Replacements in a nanobody against a winged helix-turn-helix regulator

The nanobody covers a mostly helical surface of its target, a winged helix-turn-helix transcriptional regulator from a Phycisphaerae bacterium. Acidic side chains lie there alongside glutamines, leucines and a loop tyrosine.

Target sequence: MKPSRRERNSAAGVQPIVARRGHQGGADEFAMIFVALGESTRLAIMQLLPRQAVCKDMYNVVELAQELGLTQPTVSHHLKLLREARLVKCRRQCNSLYFYVNQPAVLRWMAETKKRFGCC

Starting nanobody: QVQLQESGGGLVQAGGSLRLSCAASGSTSSIKAMGWYRQAPGKEREFVAGITFGDRTAYADSVKGRFTISRDNDTVYLQMNSLKPEDTAVYYCAASSRFSIRRRELIDYWGQGTQVTVSS

Co-folded model of the target and the binder:
């Protein structure tokens, strides 16, 4: 009989809950979202963009620049940072890129925030 | 249902000042932006100034440096300085459930308008 009280305790599936590969990757992605949203222009872009790829609601770089009173290169820079954080998606239409919010990613980030920092 | 009530219009000589007010009432919790459009006789209604409820402001090029938009809760104000005869129009308060007011097609609510007349 190999199983003993000690072996049963150590072999009973008690593994340290150390950050799994997915959790470590999620932790990096989690922090990157806060970095991406920690700037007022990027917050304004996230508020302007639709949560779904609806043609009448989406913006291209020119339209965002007009709305925000910024240059196109400045807007493109901010959109690049938001895309790298996976917070926005784009769709090509008529030789132009149009942008919308990656709503599933935002919802996952909100849920993770509540999980880590929520009290109840 | 949201109601918008403008006030403060009138007759003023060129170089003078006026302050417009627009109070929103009713189901105002959905409003994300408010602002002003104007319509001169024989012309289309055009954007003048807007403010989001994150306090981002925008101005038409023709009024930059002369007009200032501000907000106190559900009331927006337009301080109009250095008025020109070309500013003569009916001024309409506008409100949107989106964080944009530059895009006329996204405006959900309109006021009845207040006349501003600038004499030379």
């Amino acid at each position: 009989m190999k199983p003993s009280r000690r072996e049963r305790n150590s072999a009973a599936g008690v593994q340290p809950i150390v950050a799994r590969r997915g959790h470590q990757g999620g932790a990096d992605e989690f922090a990157m979202i806060f970095v991406a949203l920690g700037e007022s222009t990027r917050l304004a872009i996230m508020q302007l963009l639709p949560r779904q790829a609806v043609c009448k609601d989406m913006y291209n770089v020119v339209e965002l620049a007009q709305e925000l009173g910024l240059t196109q290169p400045t807007v493109s820079h901010h959109l690049k940072l938001l895309r790298e954080a996976r917070l926005v998606k784009c769709r090509r239409q008529c030789n132009s890129l149009y942008f919308y919010v990656n709503q599933p990613a935002v919802l996952r980030w909100m849920a993770e925030t509540k999980k880590r920092f929520g009290c109840c | 249902q949201v109601q918008l009530q403008e006030s403060g219009g009138g007759l003023v000589q060129a170089g003078g000042s006026l302050r417009l007010s627009c109070a929103a009432s009713g189901s105002t919790s959905s409003i994300k932006a408010m602002g002003w459009y104007r319509q001169a006789p024989g012309k289309e209604r055009e954007f003048v100034a807007g403010i989001t409820f994150g306090d981002r402001t925008a101005y038409a090029d023709s009024v930059k440096g002369r007009f200032t938009i501000s907000r106190d809760n559900d009331t927006v104000y337009l301080q109009m300085n250095s008025l020109k005869p070309e500013d003569t129009a009916v001024y309409y308060c506008a409100a949107s459930s989106r964080f944009s007011i530059r895009r006329r097609e996204l405006i959900d609510y309109w006021g009845q308008g207040t006349q501003v007349t600038v004499s030379s």

Numbering is sequential along each chain, with no antibody scheme. Replacements are always in the binder, which meets the target through its CDR2 and CDR3 loops. Each candidate is made from the running best and compared with it. All structures and outcomes here come from computation, and none was measured in the laboratory.

1. Neither Ala58 in CDR2 nor Glu105 in CDR3 has a steady contact with the target. What do A58T and E105R do?

Result: Predicted affinity rises sharply, and this candidate becomes the running best. Thr58 hydrogen-bonds to the backbone of target Gln66 and Glu67. Arg105 lies against target Lys56, bonds to its backbone and forms a salt bridge with target Asp57, which binder Arg98 releases. A positive charge probably suits this acidic neighbourhood, though the credit cannot be divided between the replacements.

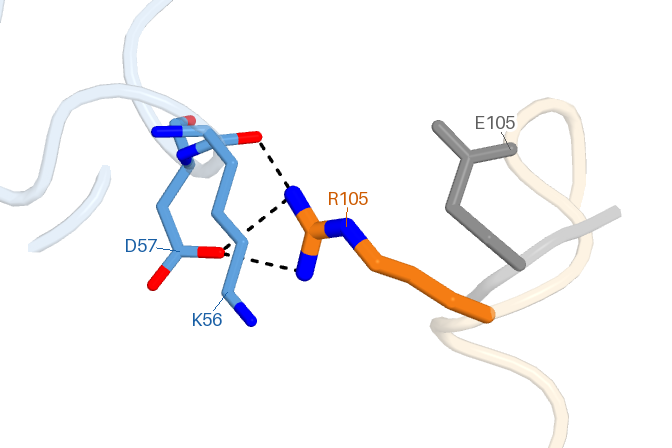
E105R beside target Lys56 and Asp57, with the old side chain gray, the new one orange and target residues blue. These views use one predicted model apiece and draw its polar contacts as dashes; the text counts only contacts that most of the models share.

2. Leu106 in CDR3 only grazes target Tyr59. How does L106Y fare?

Result: It is a better predicted binder and is carried forward. Tyr106 lightly brushes target Lys56, Asp57 and Tyr59, while binder Arg98 regains its salt bridge to Asp57. The ring may help by settling the loop.

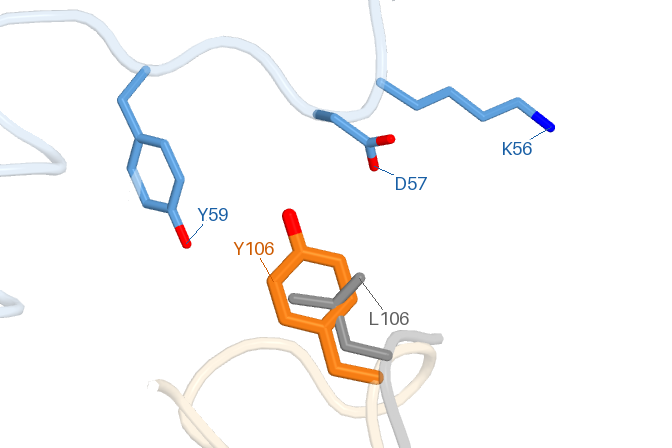
L106Y with target Lys56, Asp57 and Tyr59.

3. In CDR3, Phe99 rests against target Gln47, and Ile101 has no steady partner. What follows from F99Y with I101F?

Result: Predicted affinity falls, so the running best stands. Tyr99 still meets Gln47 and the Phe101 backbone bonds to target Glu67, while binder Arg56 loses its bond to the Glu67 backbone. These contacts do not clearly explain the decline.

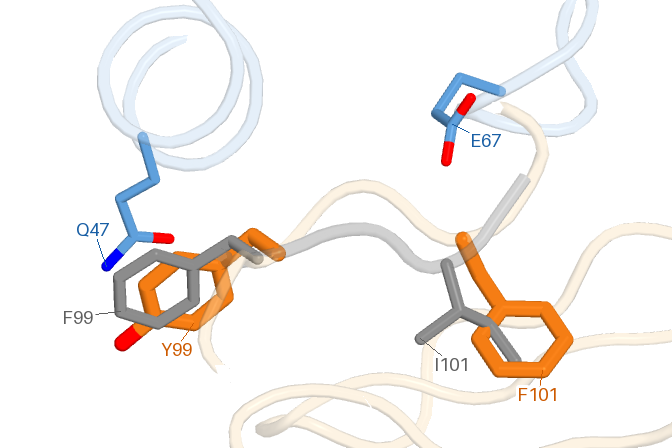
F99Y and I101F with target Gln47 and Glu67.

4. Thr52 and Gly54 in CDR2 make no lasting contact, while Ser100 in CDR3 hydrogen-bonds to target Glu67. What comes of T52L, G54D and S100A?

Result: Predicted affinity is higher, and all three join the running best. Ala100 sits against Glu67, Leu52 skims target Glu67 and Leu68, and Asp54 just reaches target Ala44. Binder Arg56 leaves Leu68 and the Glu67 backbone to bond with target Ser40 and lean on Ala44. Either that shift or the packing of alanine could account for the gain.

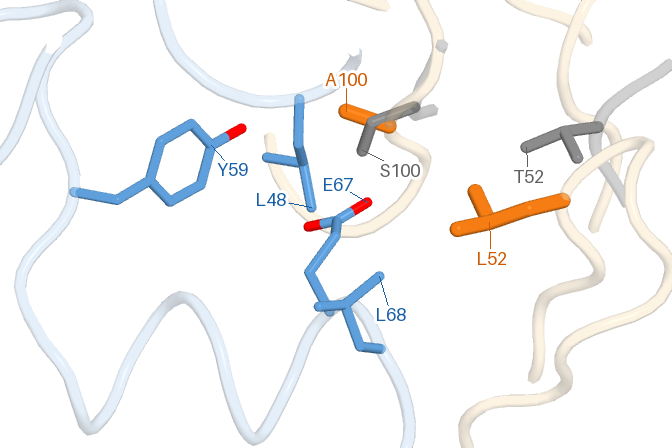
S100A and T52L with target Leu48, Tyr59, Glu67 and Leu68.

5. Thr58 and CDR3's Arg102 both bond to the backbone of target Gln66 and lie against Glu67. Neighbouring Arg103 bonds to the target backbone at Lys56, Asp57 and Met58, rests on Tyr59 and pairs with Glu63. What happens with T58S, R102Q and R103K?

Result: The candidate is expected to be a much weaker binder and is dropped. The bonds to Gln66 vanish. Lys103 keeps the salt bridge but retains a backbone bond only to Met58. Lysine probably cannot reproduce the spread of hydrogen bonds from arginine's guanidinium group, though any of the replacements may contribute.

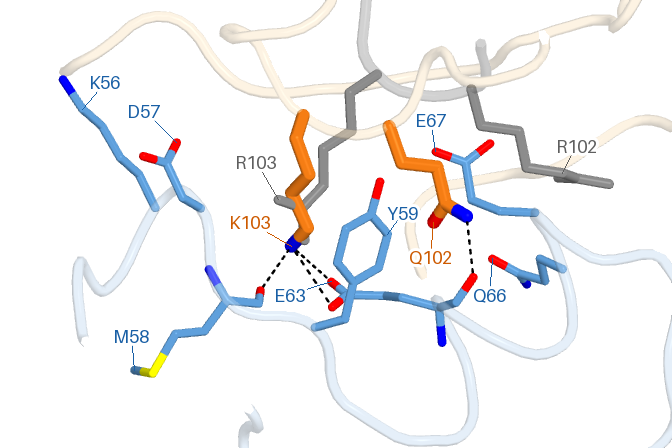
R103K and R102Q with target Lys56 through Tyr59, Glu63, Gln66 and Glu67.

6. Arg102 lies along target Gln66 and Glu67 and hydrogen-bonds with both. What does R102H do alone?

Result: Predicted affinity falls steeply, and arginine stays. The nanobody cannot be placed reliably on the target, so new contacts are unknown. Histidine, shorter and mostly neutral, plausibly lacks the reach and charge used here.

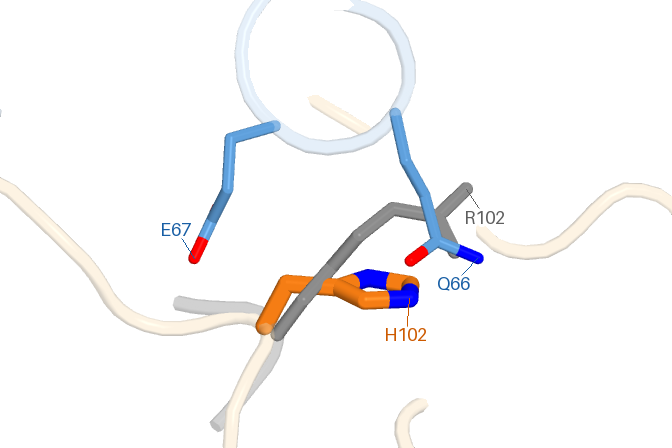
R102H with target Gln66 and Glu67.

7. Leu52 brushes target Glu67 and Leu68, while Arg98 and Arg105 in CDR3 both form salt bridges with target Asp57. How do L52F, R98Q and R105D compare?

Result: They are predicted to impair binding severely and are not kept. No dependable arrangement of the complex emerges. Removing the positive partners of Asp57 and putting an acid nearby is a likely cause, although no replacement is isolated.

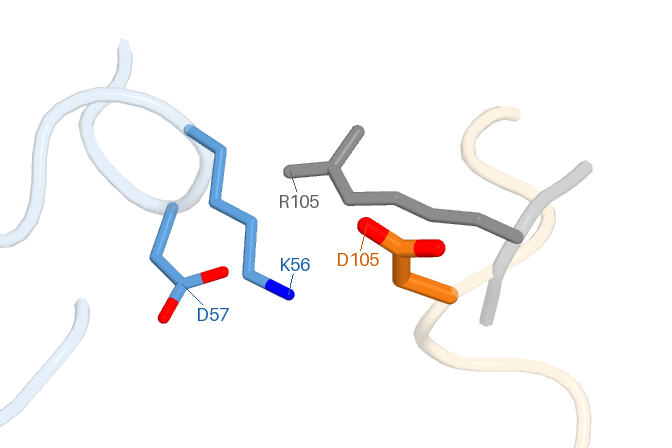
R105D with target Lys56 and Asp57.

8. Phe99 contacts target Ala44 and Gln47, Ala100 meets target Glu67, and Tyr106 now hydrogen-bonds to target Asp57. What is the effect of F99Y, A100G and Y106G?

Result: Predicted affinity is lower, and the running best is unchanged. Tyr99 adds contact with target Leu48, but Gly100 only grazes the surface and Gly106 has no steady partner. The glycines may cost both contact and loop rigidity.

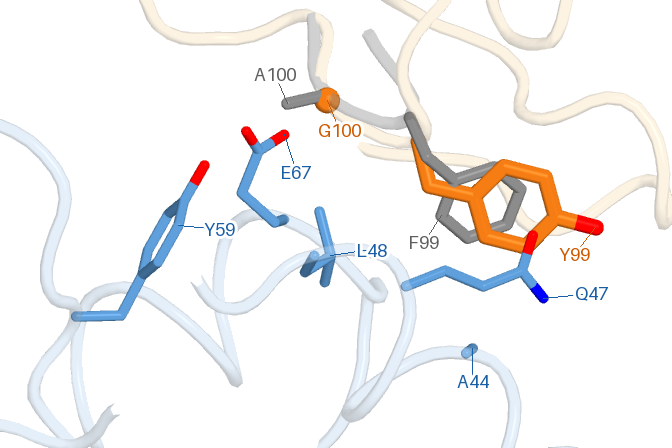
F99Y and A100G with target Ala44, Gln47, Leu48, Tyr59 and Glu67.

9. Tyr106 bonds to the acidic target Asp57. What happens when Y106K puts a positive charge there?

Result: This is a far poorer predicted binder, so tyrosine remains. Lys106 scarcely reaches target Asp57 and Tyr59 and forms no salt bridge, while binder Ala100 loses its packing against target Glu67. An opposite charge seems to be of little use unless it is well positioned.

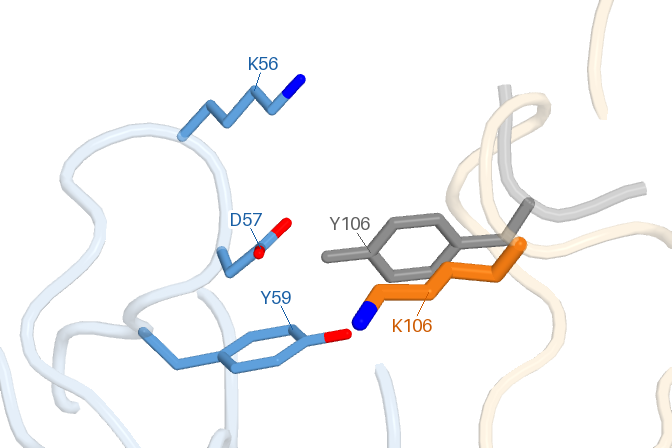
Y106K with target Lys56, Asp57 and Tyr59.

10. Ala100 sits against target Glu67. What does A100S, a return to the starting residue, do?

Result: Predicted affinity falls, and alanine is retained. Ser100 hydrogen-bonds to target Tyr59 and Glu67, but those bonds may not repay the cost of stripping water from its hydroxyl. This reversal suggests that alanine contributed to the gain in candidate 4.

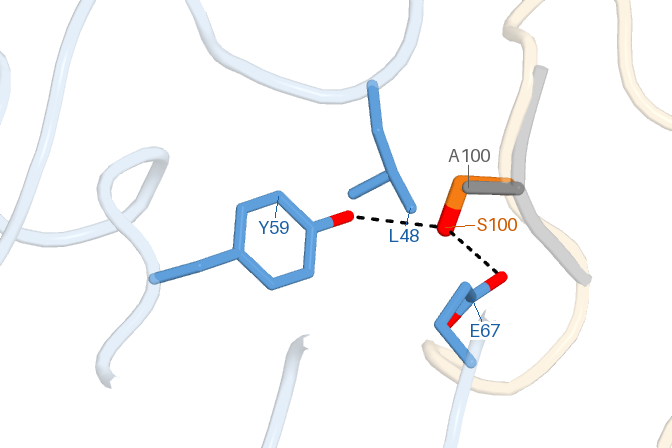
A100S with target Leu48, Tyr59 and Glu67.

11. Phe99 touches target Ala44 and Gln47, and the Ile101 backbone now bonds to target Glu67. How do F99Y and I101F fare on this running best?

Result: Predicted affinity is about the same, and the pair is not adopted. Tyr99 adds target Leu48 and Phe101 keeps the backbone bond, while binder Thr58 and Ala100 lose packing against Glu67. Gains and losses may cancel. Comparison with candidate 3 suggests that the pair's effect depends on the surrounding residues.

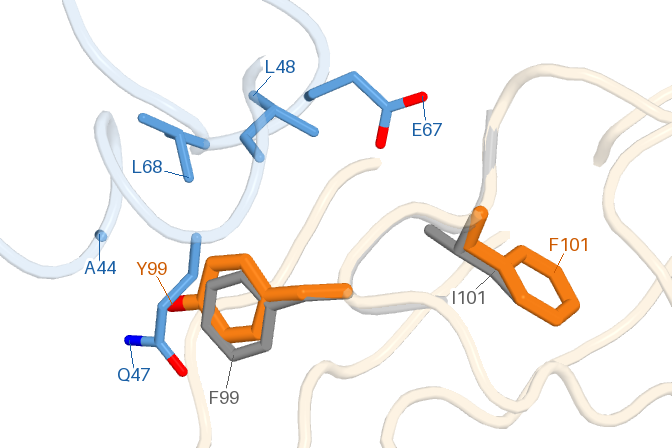
F99Y and I101F with target Ala44, Gln47, Leu48, Glu67 and Leu68.

12. Arg102 engages target Gln66 and Glu67 through packing and hydrogen bonds. What follows from R102K, which preserves the charge?

Result: Predicted affinity is much lower, no trustworthy binding geometry is found, and the replacement is discarded. Charge alone appears insufficient. Together with the histidine result, this points to a need for arginine's length and flat, hydrogen-donating tip.

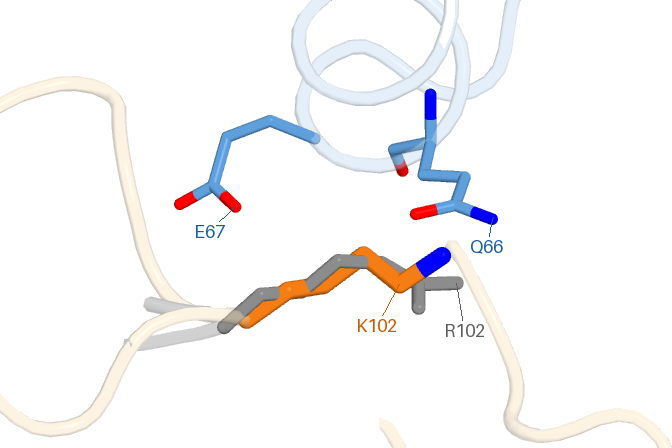
R102K with target Gln66 and Glu67.

13. Tyr106 hydrogen-bonds to target Asp57. How does another polar ring, introduced by Y106H, compare?

Result: The candidate is expected to be a far weaker binder and is set aside. His106 bonds to target Tyr59 instead, and binder Arg56 moves from target Ser40 and Ala44 to Leu68. Tyrosine's longer reach may help set how the whole nanobody sits.

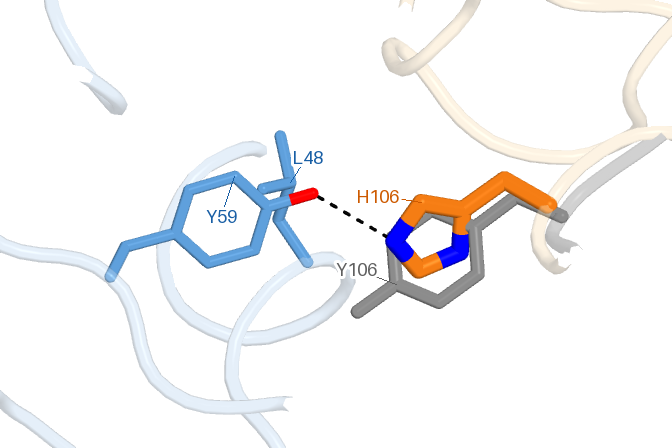
Y106H with target Leu48 and Tyr59, the old binder laid onto the new pose.

14. Leu52 skims target Glu67 and Leu68, Arg56 in CDR2 holds target Ser40 and Ala44, and Ala100 meets Glu67. What do L52R, R56Y and A100R do?

Result: Predicted affinity falls greatly, and none is kept. Arg52 and Tyr56 both reach target Ala44 and Leu68, Tyr56 bonds to target Ser40 and Thr41, and Arg100 bonds to the target's Leu48 backbone. However, binder Phe99 loses Ala44 and binder Arg103 loses its bond to the target's Asp57 backbone. The added bulk may displace CDR3, but the contacts do not readily explain so large a fall.

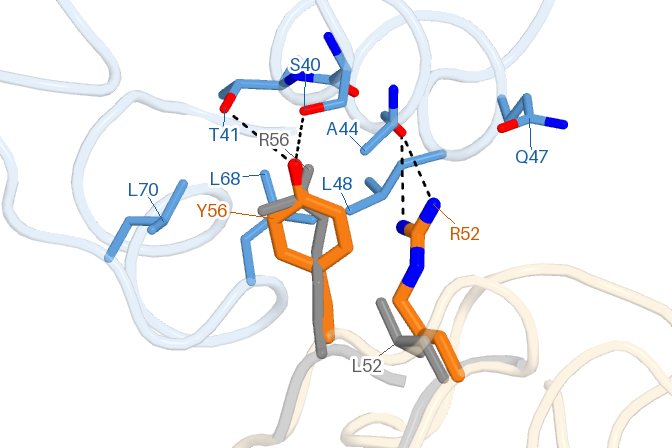
R56Y and L52R with target Ser40, Thr41, Ala44, Leu68 and Leu70.

15. Thr58 and Arg102 contact target Gln66 and Glu67, and Arg98 pairs with target Asp57. What comes of T58D, R98E and R102D?

Result: This much poorer predicted binder has no reliably modelled complex and is rejected. The new carboxylates probably repel the acidic surface, although losing Arg102 could be enough by itself.

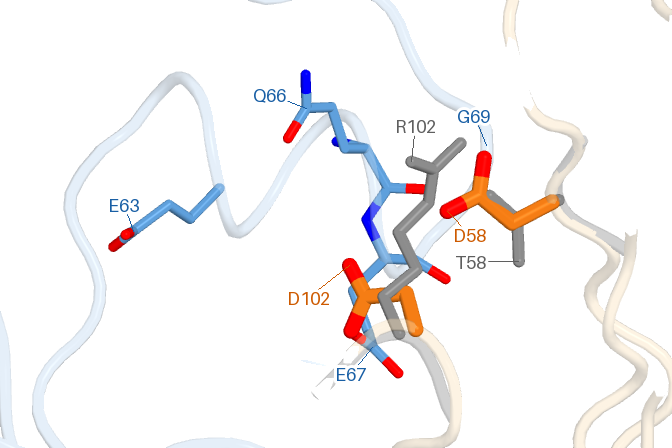
R102D and T58D with target Glu63, Gln66, Glu67 and Gly69, the candidate laid onto the earlier design's pose.

16. Arg103 bonds to the target backbone from Lys56 to Met58, lies on Tyr59 and forms a salt bridge with Glu63. How does R103W fare?

Result: It is predicted to impair binding heavily, so arginine stays. The nanobody's placement becomes uncertain. Tryptophan could in principle stack on tyrosine, but it has no charge and presumably cannot rebuild the hydrogen-bond network.

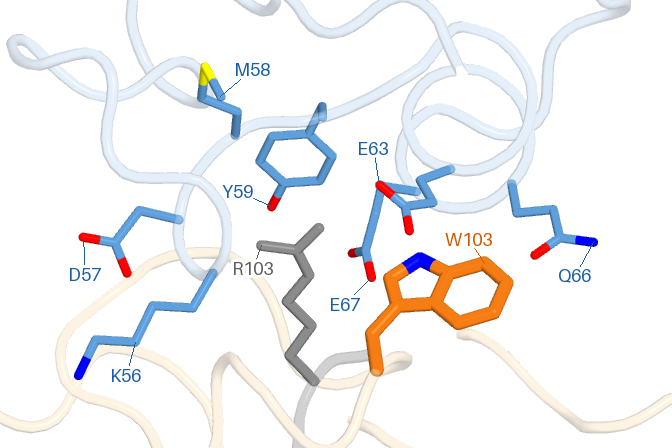
R103W with target Lys56 through Tyr59 and Glu63.

17. Asp54 in CDR2 makes only glancing contact with target Ala44. What is the effect of D54L?

Result: Predicted affinity is lower, and aspartate remains. Leu54 brushes target Ser40, binder Arg56 loses its bond to the Ser40 backbone, and binder Phe99 comes away from Ala44. Aspartate may act indirectly, perhaps by orienting Arg56.

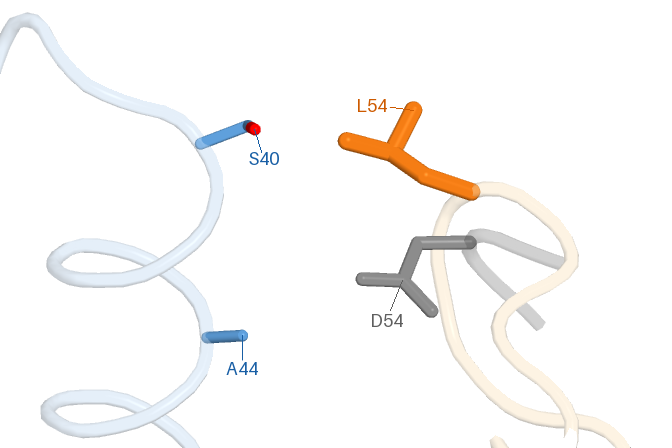
D54L with target Ser40 and Ala44.

18. Phe99 rests on target Ala44 and Gln47, the Ile101 backbone bonds to target Glu67, and Arg103 spans target Lys56 through Tyr59 and Glu63. What happens with F99A, I101K and R103K?

Result: The candidate is expected to be a much weaker binder and is not carried forward. Its position on the target is unresolved. Loss of the aromatic packing and of arginine's hydrogen bonds are plausible causes that cannot be separated from the effect of Lys101.

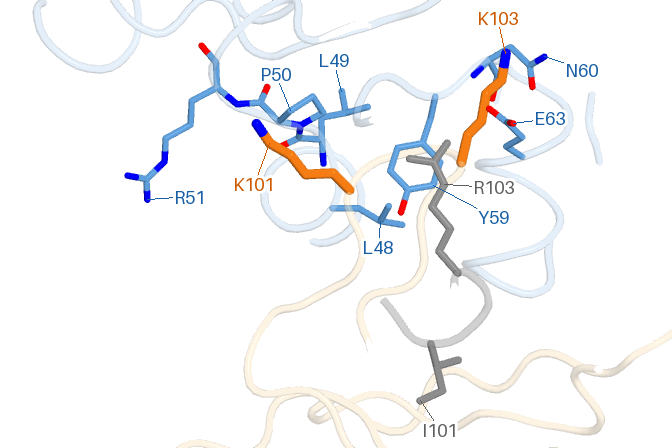
I101K and R103K with target Leu48 through Arg51, Tyr59, Asn60 and Glu63, the candidate laid onto the earlier design's pose.

19. Arg56 bonds to target Ser40 and leans on Ala44, while Arg98 pairs with target Asp57. What do R56N and R98K do?

Result: Predicted affinity falls sharply, no credible complex is modelled, and the running best stands. Asparagine may be too short to reach Ser40, and lysine may meet Asp57 less well. Either could dominate.

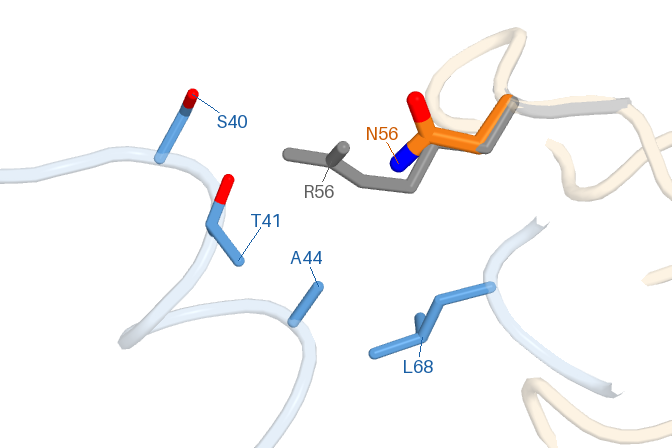
R56N with target Ser40, Thr41, Ala44 and Leu68, the candidate laid onto the earlier design's pose.

The overall best is candidate 4, carrying T52L, G54D, A58T, S100A, E105R and L106Y. Its predicted affinity is far higher than that of the starting nanobody, and its interface is modelled with confidence.

Final sequence: QVQLQESGGGLVQAGGSLRLSCAASGSTSSIKAMGWYRQAPGKEREFVAGILFDDRTTYADSVKGRFTISRDNDTVYLQMNSLKPEDTAVYYCAASSRFAIRRRRYIDYWGQGTQVTVSS

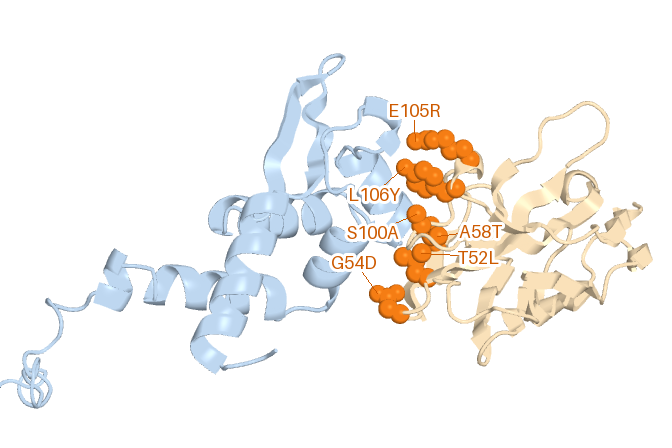
The whole final complex, with the target pale blue, the binder pale orange and side chains that differ from the start as orange spheres.

Against this target, the predictions favor an arginine-rich CDR3 that meets both acidic side chains and exposed backbone. Single replacements most clearly support Arg102, against target Gln66 and Glu67, and Arg103, against target Lys56 through Tyr59 and Glu63. They also favor tyrosine at 106 near target Asp57, a small nonpolar alanine at 100, and aspartate over leucine at 54.

Support for the other interface positions comes from combined replacements. These are Arg98 and Arg105 around target Asp57, Thr58 at the target's Gln66 backbone, Arg56 at target Ser40, and an aromatic ring at 99 over target Ala44 and Gln47. The predictions disfavor acids facing the acidic patch, lysine as a stand-in for Arg102, lysine or histidine at 106, and added bulk that wins new contacts at the expense of those CDR3 already makes.